# Mutating a nanobody against a peptidase C39 domain-containing protein

Our target was a peptidase C39 domain-containing protein from Cupriavidus.

Target sequence: MLVLALGQLGHATAAEPPVRSWKAMRDEGVVRQQYDYSCGAAALATLLRHYYGEAVSETDVLKQIAARGPATLSTLSAAATHFGYEARGYALSLEALRQTNVPAIVFLHVGNDNHFSVLRSIDAYSVELADPSLGNRIYSTTDFLRLWTTRLSRDYPGRALIVMPRDARRAANPAFMRPIPARFAGLTLRPFQP

Starting nanobody, numbered sequentially along the chain: ELQLVESGGGLVQAGGSLTVSCAASGFTLSSYFVGWSRQAPGKERELVAMITRSGAIIYADTVEGRFTISRDNAKNTLYLQMNSLKPEDTAMYYCVASRRLILFLGRNGPLYWGQGTQVTVSG

Computed backbone of the complex, before any changes:
Amino acid sequence: MLVLALGQLGHATAAEPPVRSWKAMRDEGVVRQQYDYSCGAAALATLLRHYYGEAVSETDVLKQIAARGPATLSTLSAAATHFGYEARGYALSLEALRQTNVPAIVFLHVGNDNHFSVLRSIDAYSVELADPSLGNRIYSTTDFLRLWTTRLSRDYPGRALIVMPRDARRAANPAFMRPIPARFAGLTLRPFQP
Amino acid sequence: ELQLVESGGGLVQAGGSLTVSCAASGFTLSSYFVGWSRQAPGKERELVAMITRSGAIIYADTVEGRFTISRDNAKNTLYLQMNSLKPEDTAMYYCVASRRLILFLGRNGPLYWGQGTQVTVSG
């Protein structure tokens, strides 16, 4: 019996080194927005496609939004219904967001603009977003709160849209919510500003 | 045996206030995620407010600023104070409890429900 081949049988040669480009890592599990106004549609498409396994594009979501321009929590909720999902908006603290244990669409203030992004993972020190504009980004909880504090309430400063299938048998992809490595917890990865 | 008994529902005019309560027996409320869910006729259930085991509070966007959830651990009782009531708030209000924050798993999830108390907002 030849011992030589066992190491090669465990891995496909074309995919053997799992080295991915920076662009591939940035965009893994992210539907990137095509237009300045389409971050909400891209965020919903990210959840439907990469968390719930639906064959839904940003263009498909945009067709369900009646007006051109930035989506609202209400118009995203209506669009989710078309695809068989219930989406509901919540006012919550960072601690409450961490305890939801599901991905969510989060409403952010970035500079002078409103922005939708996708909460991918959160722990005590860090948040990973699948961002329609920037791709996958890790923020400290402090930097995330600066962007996410969009309401006047000190106790409930942020908003999240939680998207759930109406069909309870729809399986989700748990790998979408990936752990943030502990040695990166608390790191500030500032988004580039114009 | 775990029981949740709601009370305090009734008819109220738009703009009015009402407090509903939920007495728990067979368990300690602070050991559970506890909250209020509502269902209007012909509509799906929705979470209105909840308190996590650590005391963090979540409100539905449609009620934040008008509704206040609270818990009295000595009386093992959950409250929902509803101010500035609108006709859209008309629903059956249910006290709910769970070991996990899983209110989004649909009706057949591992949740404990009371029988509900009706709130009707006229005008």

Every structure and binding outcome here was a computed prediction, with no experimental measurement behind it.

## 1. I to F at position 58

We began in the binder's CDR2, where I58, nestled against target Y90 and A96, became phenylalanine. Predicted binding was far weaker, and the starting design remained the incumbent. The variant could not be placed reliably on the target, perhaps because the ring was too bulky.

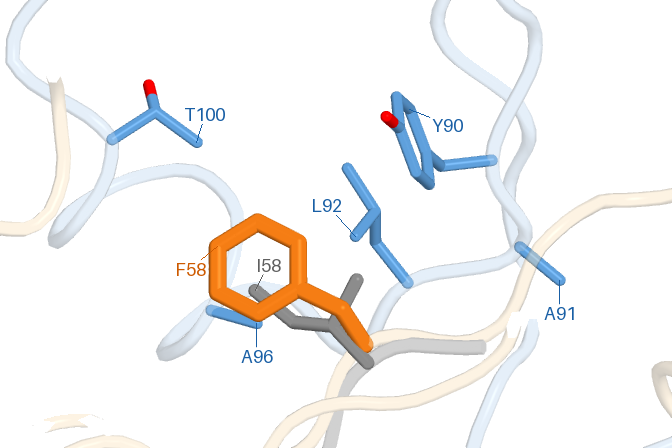
I to F at position 58 near target Y90 and A96, with the old side chain gray, the new one orange and target residues blue. Dashes in these pictures mark polar contacts in a single prediction; some don't hold up in repeat predictions, and the text doesn't count them.

## 2. I to E at position 58

What about a charge against the same target residues, Y90 and A96? Glutamate was expected to reduce affinity sharply. No convincing complex emerged, plausibly because burying a carboxylate on a nonpolar patch strips away its water without compensation.

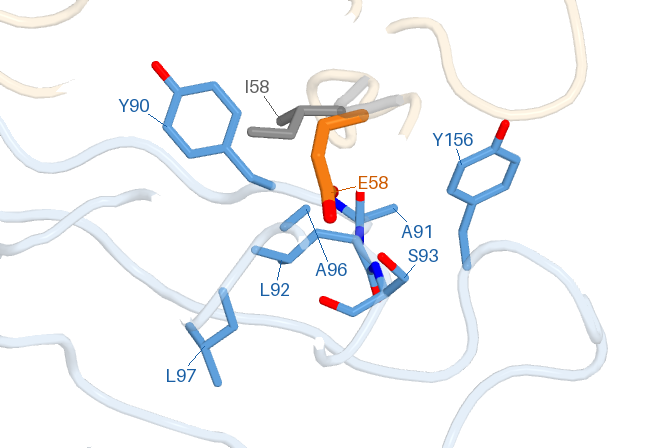
I to E at position 58, overlaid on the incumbent's pose beside target Y90, L92 and A96.

## 3. I to P at position 57

Next door, binder I57 leaned on target Y156. With proline there, predicted affinity was lower, and the binding geometry became uncertain. Proline restricts the backbone and lacks an amide hydrogen, so it may have distorted this stretch of CDR2.

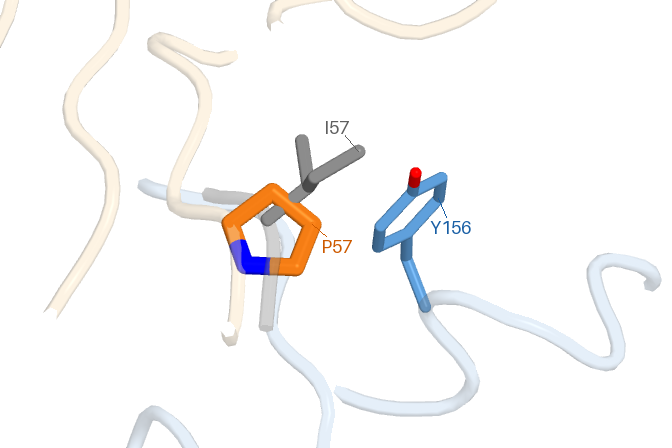
I to P at position 57, with target Y156.

## 4. T to R at position 52, L to Y at position 101

Here two mutations came together. Binder T52 had hydrogen-bonded to target Q99, while L101 in CDR3 rested on target T100. The pair was predicted to weaken binding greatly and left no dependable pose. Either larger side chain could have crowded these adjacent target residues.

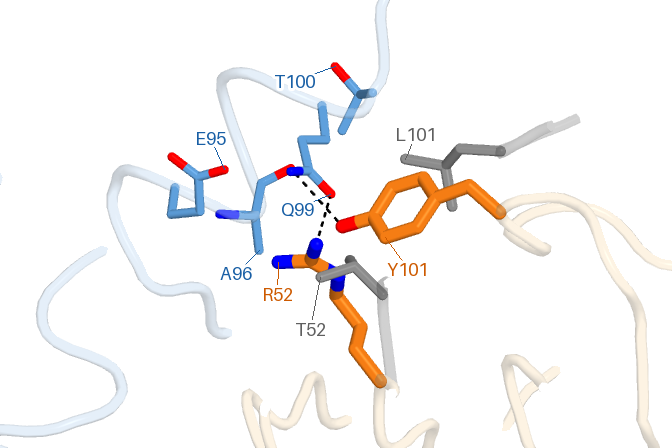
T to R at position 52 and L to Y at position 101, near target Q99 and T100.

## 5. Y to F at position 59

Binder Y59, in CDR2, made a backbone-to-backbone hydrogen bond with target A91 and lay against target Y156. Did its hydroxyl matter? Predicted affinity was about the same with phenylalanine, so the incumbent stayed. Both contacts survived, suggesting the hydroxyl was dispensable, and binder I58 additionally reached target L92.

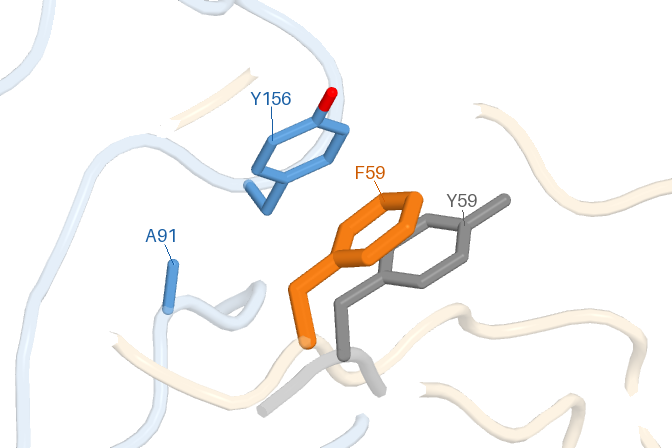
Y to F at position 59, with target A91 and Y156.

## 6. Y to H at position 59

Histidine then offered target A91 and Y156 a smaller, more polar ring. Predicted binding was essentially unchanged, and tyrosine was kept. Again both contacts held, probably because the hydrogen bond used only backbone atoms and any of these rings could lie against Y156.

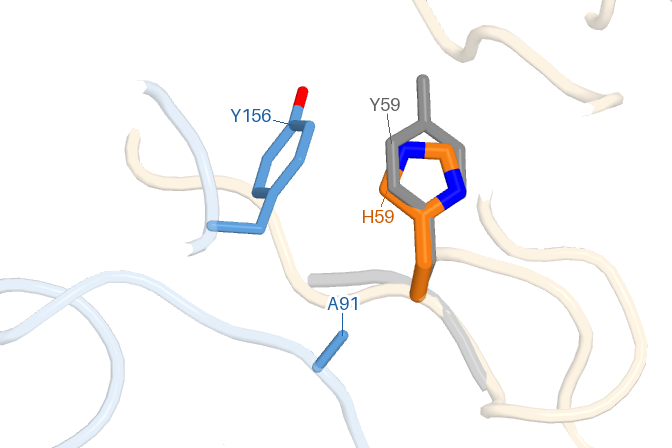
Y to H at position 59, beside target A91 and Y156.

## 7. A to K at position 56

The binder's small A56, also in CDR2, sat against target E95 and A96. Lysine there was predicted to weaken binding severely, and no trustworthy pose remained. You might have imagined a salt bridge to E95, but there may simply have been too little room.

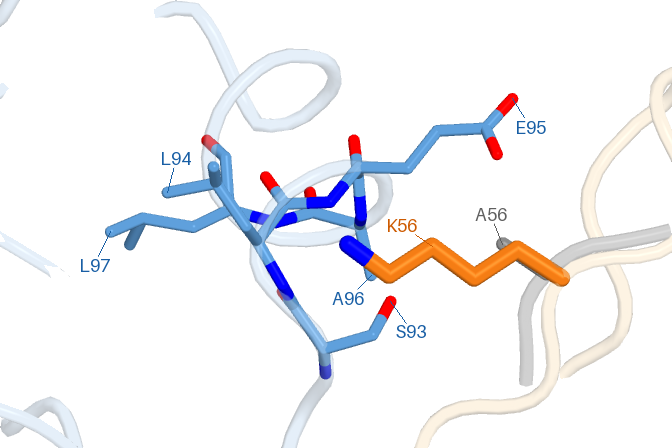
A to K at position 56, overlaid on the incumbent's pose near target E95 and A96.

## 8. F to L at position 33, T to A at position 52

Binder F33, in CDR1, had no steady target contact, whereas T52 had its hydrogen bond to target Q99. With both mutated, predicted affinity was much lower and the nanobody's placement unclear. Losing the threonine hydroxyl was a plausible cause, though neither mutation was tested alone.

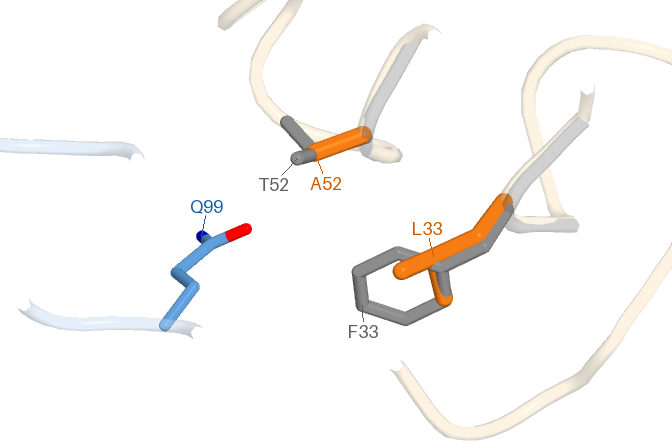
F to L at position 33 and T to A at position 52, with target Q99.

## 9. F to N at position 33

This design changed only binder F33, swapping a ring with no lasting target contact for asparagine. Predicted binding was stronger, and we had a new incumbent.

N33 made no steady contact either. The gains appeared in CDR3, where L103 met target Y90 through packing and a backbone hydrogen bond, and F104 touched target E86. Removing the ring may have let that loop settle differently.

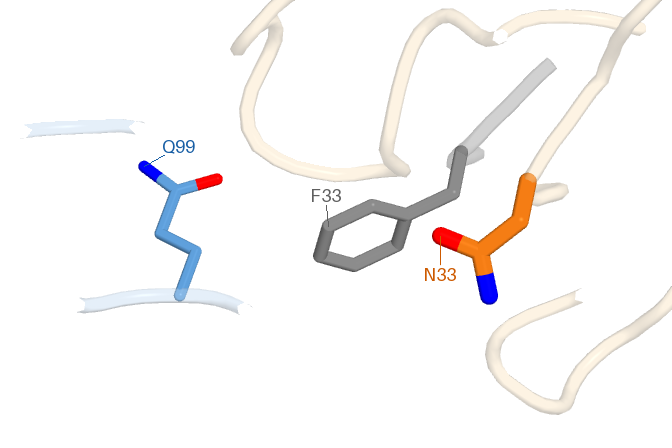
F to N at position 33, with target Q99.

## 10. I to F at position 58, with N33

With N33 carried forward, phenylalanine again replaced binder I58 against target Y90 and A96. It was expected to reduce affinity drastically. Once more there was no reliable pose, suggesting that the ring fitted poorly in either background.

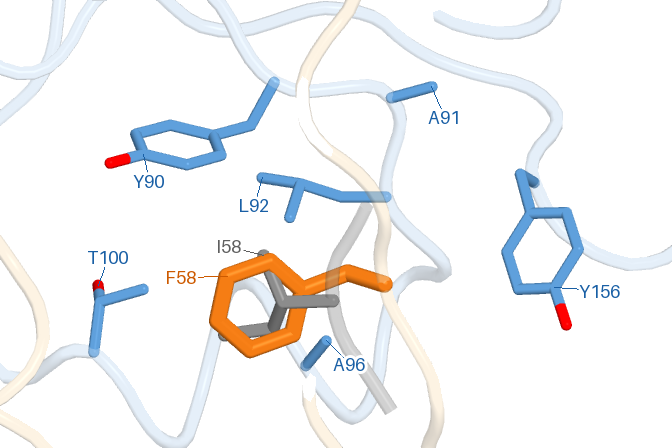
I to F at position 58, among target Y90, L92 and A96.

## 11. I to S at position 57, R to D at position 107

Binder I57 still touched target Y156. In CDR3, R107 formed a salt bridge with target E86, hydrogen-bonded to the backbone of target P165 and lay along target R166. The double mutation was predicted to weaken binding.

S57 kept its contact, but D107 had no steady partner. Reversing the charge near E86 seemed the likelier cause, although serine could have contributed.

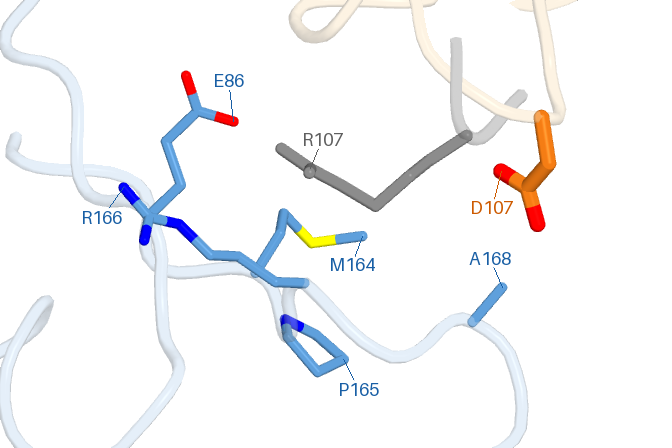
R to D at position 107, near target E86, P165 and R166.

## 12. L to A at position 103

Binder L103 pressed against target Y90 and I162, with a backbone hydrogen bond to Y90. What did trimming it to alanine do? Predicted affinity was higher, and this design became the incumbent, carrying N33 and A103.

A103 had no steady contact, and binder F104 let go of target E86, R88 and I162. In exchange, binder I102 reached target M164, and binder L105 settled on target Y90 and T100. The shorter side chain apparently let CDR3 present different hydrophobic residues.

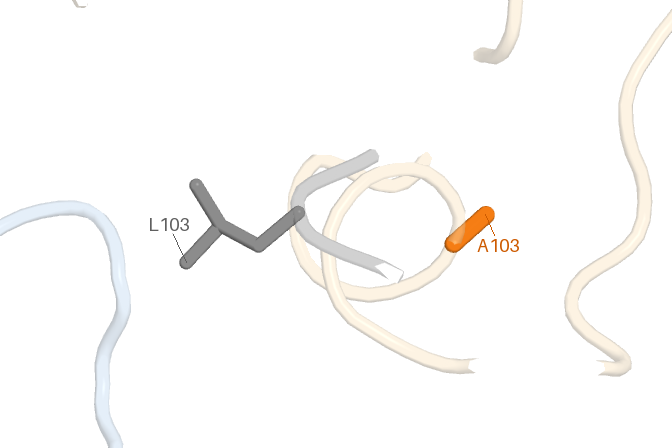
L to A at position 103, with the earlier binder overlaid on the new pose and no target residue near enough to draw.

## 13. L to Y at position 101

Binder L101 now rested on target Q99 and T100, and this time tyrosine came alone. Predicted binding was far weaker, with no well-defined complex. The larger ring probably did not fit, which might also have contributed in design 4.

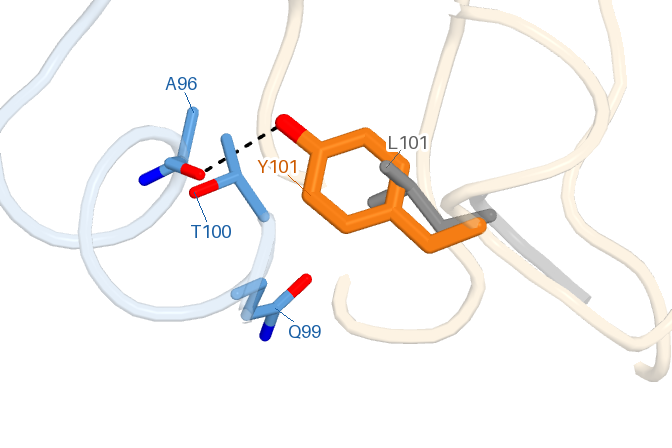
L to Y at position 101, near target A96, Q99 and T100.

## 14. L to G at position 101

Glycine went the other way, removing the side chain that met target Q99 and T100. This was expected to reduce affinity greatly.

The pose shifted, and binder G101 only grazed target N101. Binder I102 lost target M164, and binder R107 left target R166. Taken with the tyrosine result, this suggested that leucine was well sized to brace CDR3.

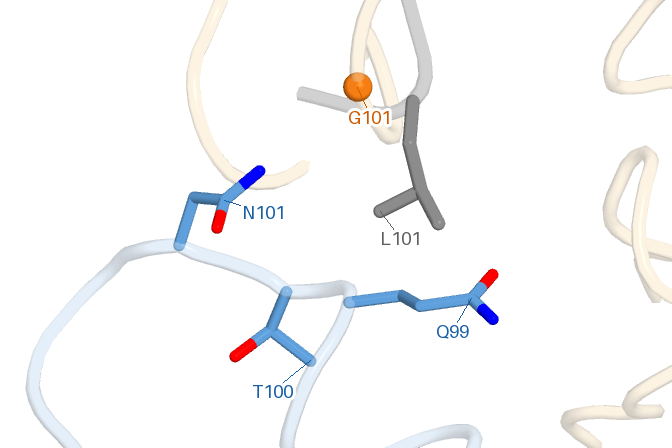
L to G at position 101, with target Q99, T100 and N101.

## 15. R to E at position 107

In this incumbent, binder R107 lay against target R166, positive beside positive. With glutamate in its place, predicted affinity was lower. E107 formed no salt bridge to R166 and merely brushed target M164, so the mutation may have surrendered packing and left a charge without a partner.

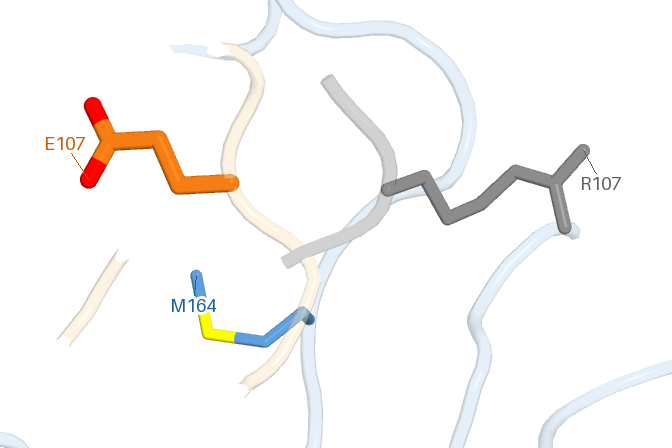
R to E at position 107 near target M164, with the earlier binder overlaid on the new pose.

## 16. F to V at position 104, R to L at position 107

Binder F104 no longer had a steady contact, and R107 still adjoined target R166. Making both aliphatic was predicted to strengthen binding greatly, and both mutations entered the incumbent.

Neither new side chain held on to the target. Binder framework residue E64 gained a hydrogen bond to target S153 and contact with target Y156, while binder N108 lost target A168. Relieving repulsion without introducing an acid may have helped, but the contacts did not clearly explain so large a gain, and neither mutation could be credited alone.

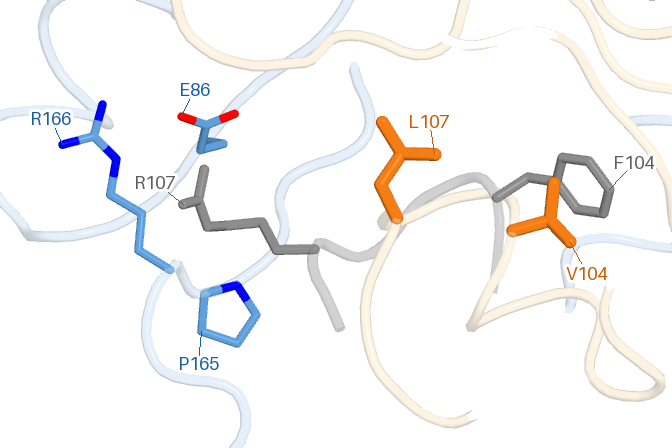
F to V at position 104 and R to L at position 107, with target E86, P165 and R166.

## 17. A to S at position 56, I to N at position 58

Back in CDR2, binder A56 touched target A96, and I58 contacted target Y90, L92 and A96. With both made polar, predicted affinity was much lower, and the incumbent stood. No credible pose was found. Loss of hydrophobic packing at position 58 would fit the earlier designs, though serine's share was unknown.

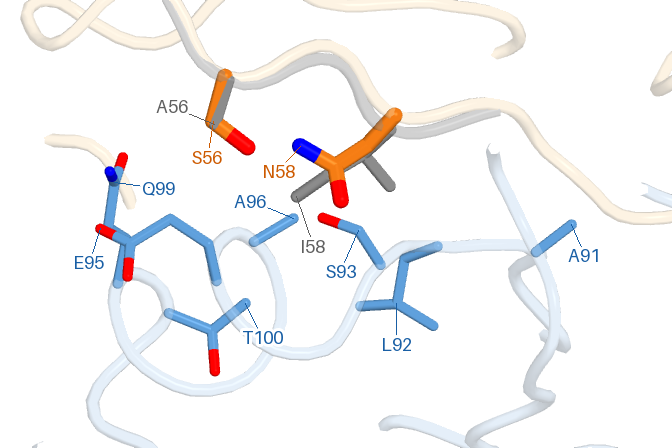
A to S at position 56 and I to N at position 58, overlaid on the incumbent's pose near target L92 and A96.

## What the predictions favored

The best was design 16, with far stronger predicted binding than the start and a confidently modelled interface. It carried F to N at position 33, L to A at position 103, F to V at position 104 and R to L at position 107.

Final sequence: ELQLVESGGGLVQAGGSLTVSCAASGFTLSSYNVGWSRQAPGKERELVAMITRSGAIIYADTVEGRFTISRDNAKNTLYLQMNSLKPEDTAMYYCVASRRLIAVLGLNGPLYWGQGTQVTVSG

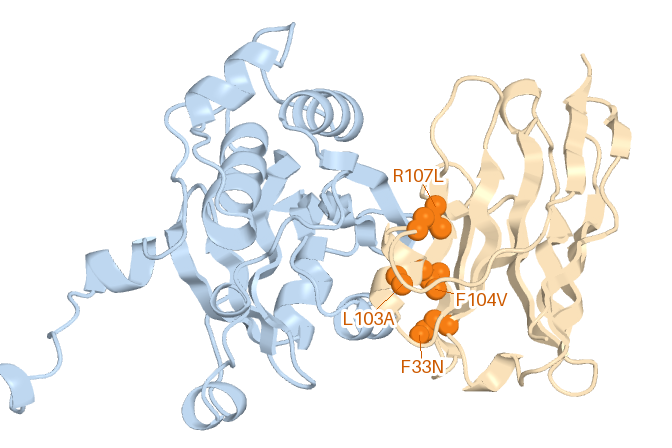
The whole final complex, with the target pale blue, the binder pale orange and the mutated side chains as orange spheres.

So what did this target want? In CDR2, the predictions favored a small residue at 56, isoleucine at 58 against target Y90, L92 and A96, and a backbone hydrogen bond from 59 to target A91, with tyrosine, phenylalanine or histidine serving about equally. The hydroxyl-bearing binder residues T52 and S54 bonded to target Q99.

The framework contributed too, although it was never mutated. Binder E46 and E64 formed salt bridges with target R88 and R151 respectively, binder L47 met target Y90, and binder D61 paired backbones with target G89.

In CDR3, the predictions favored leucine at 101 beside target Q99, with aliphatic I102 on target V102 and M164, and L105 on target Y90, T100 and I162. None of the retained mutations steadily touched the target, so their benefit was probably indirect.

The choices to avoid, by these predictions, were lysine at binder position 56, proline at 57, an aromatic or polar residue at 58, tyrosine or glycine at 101, and an acid at 107.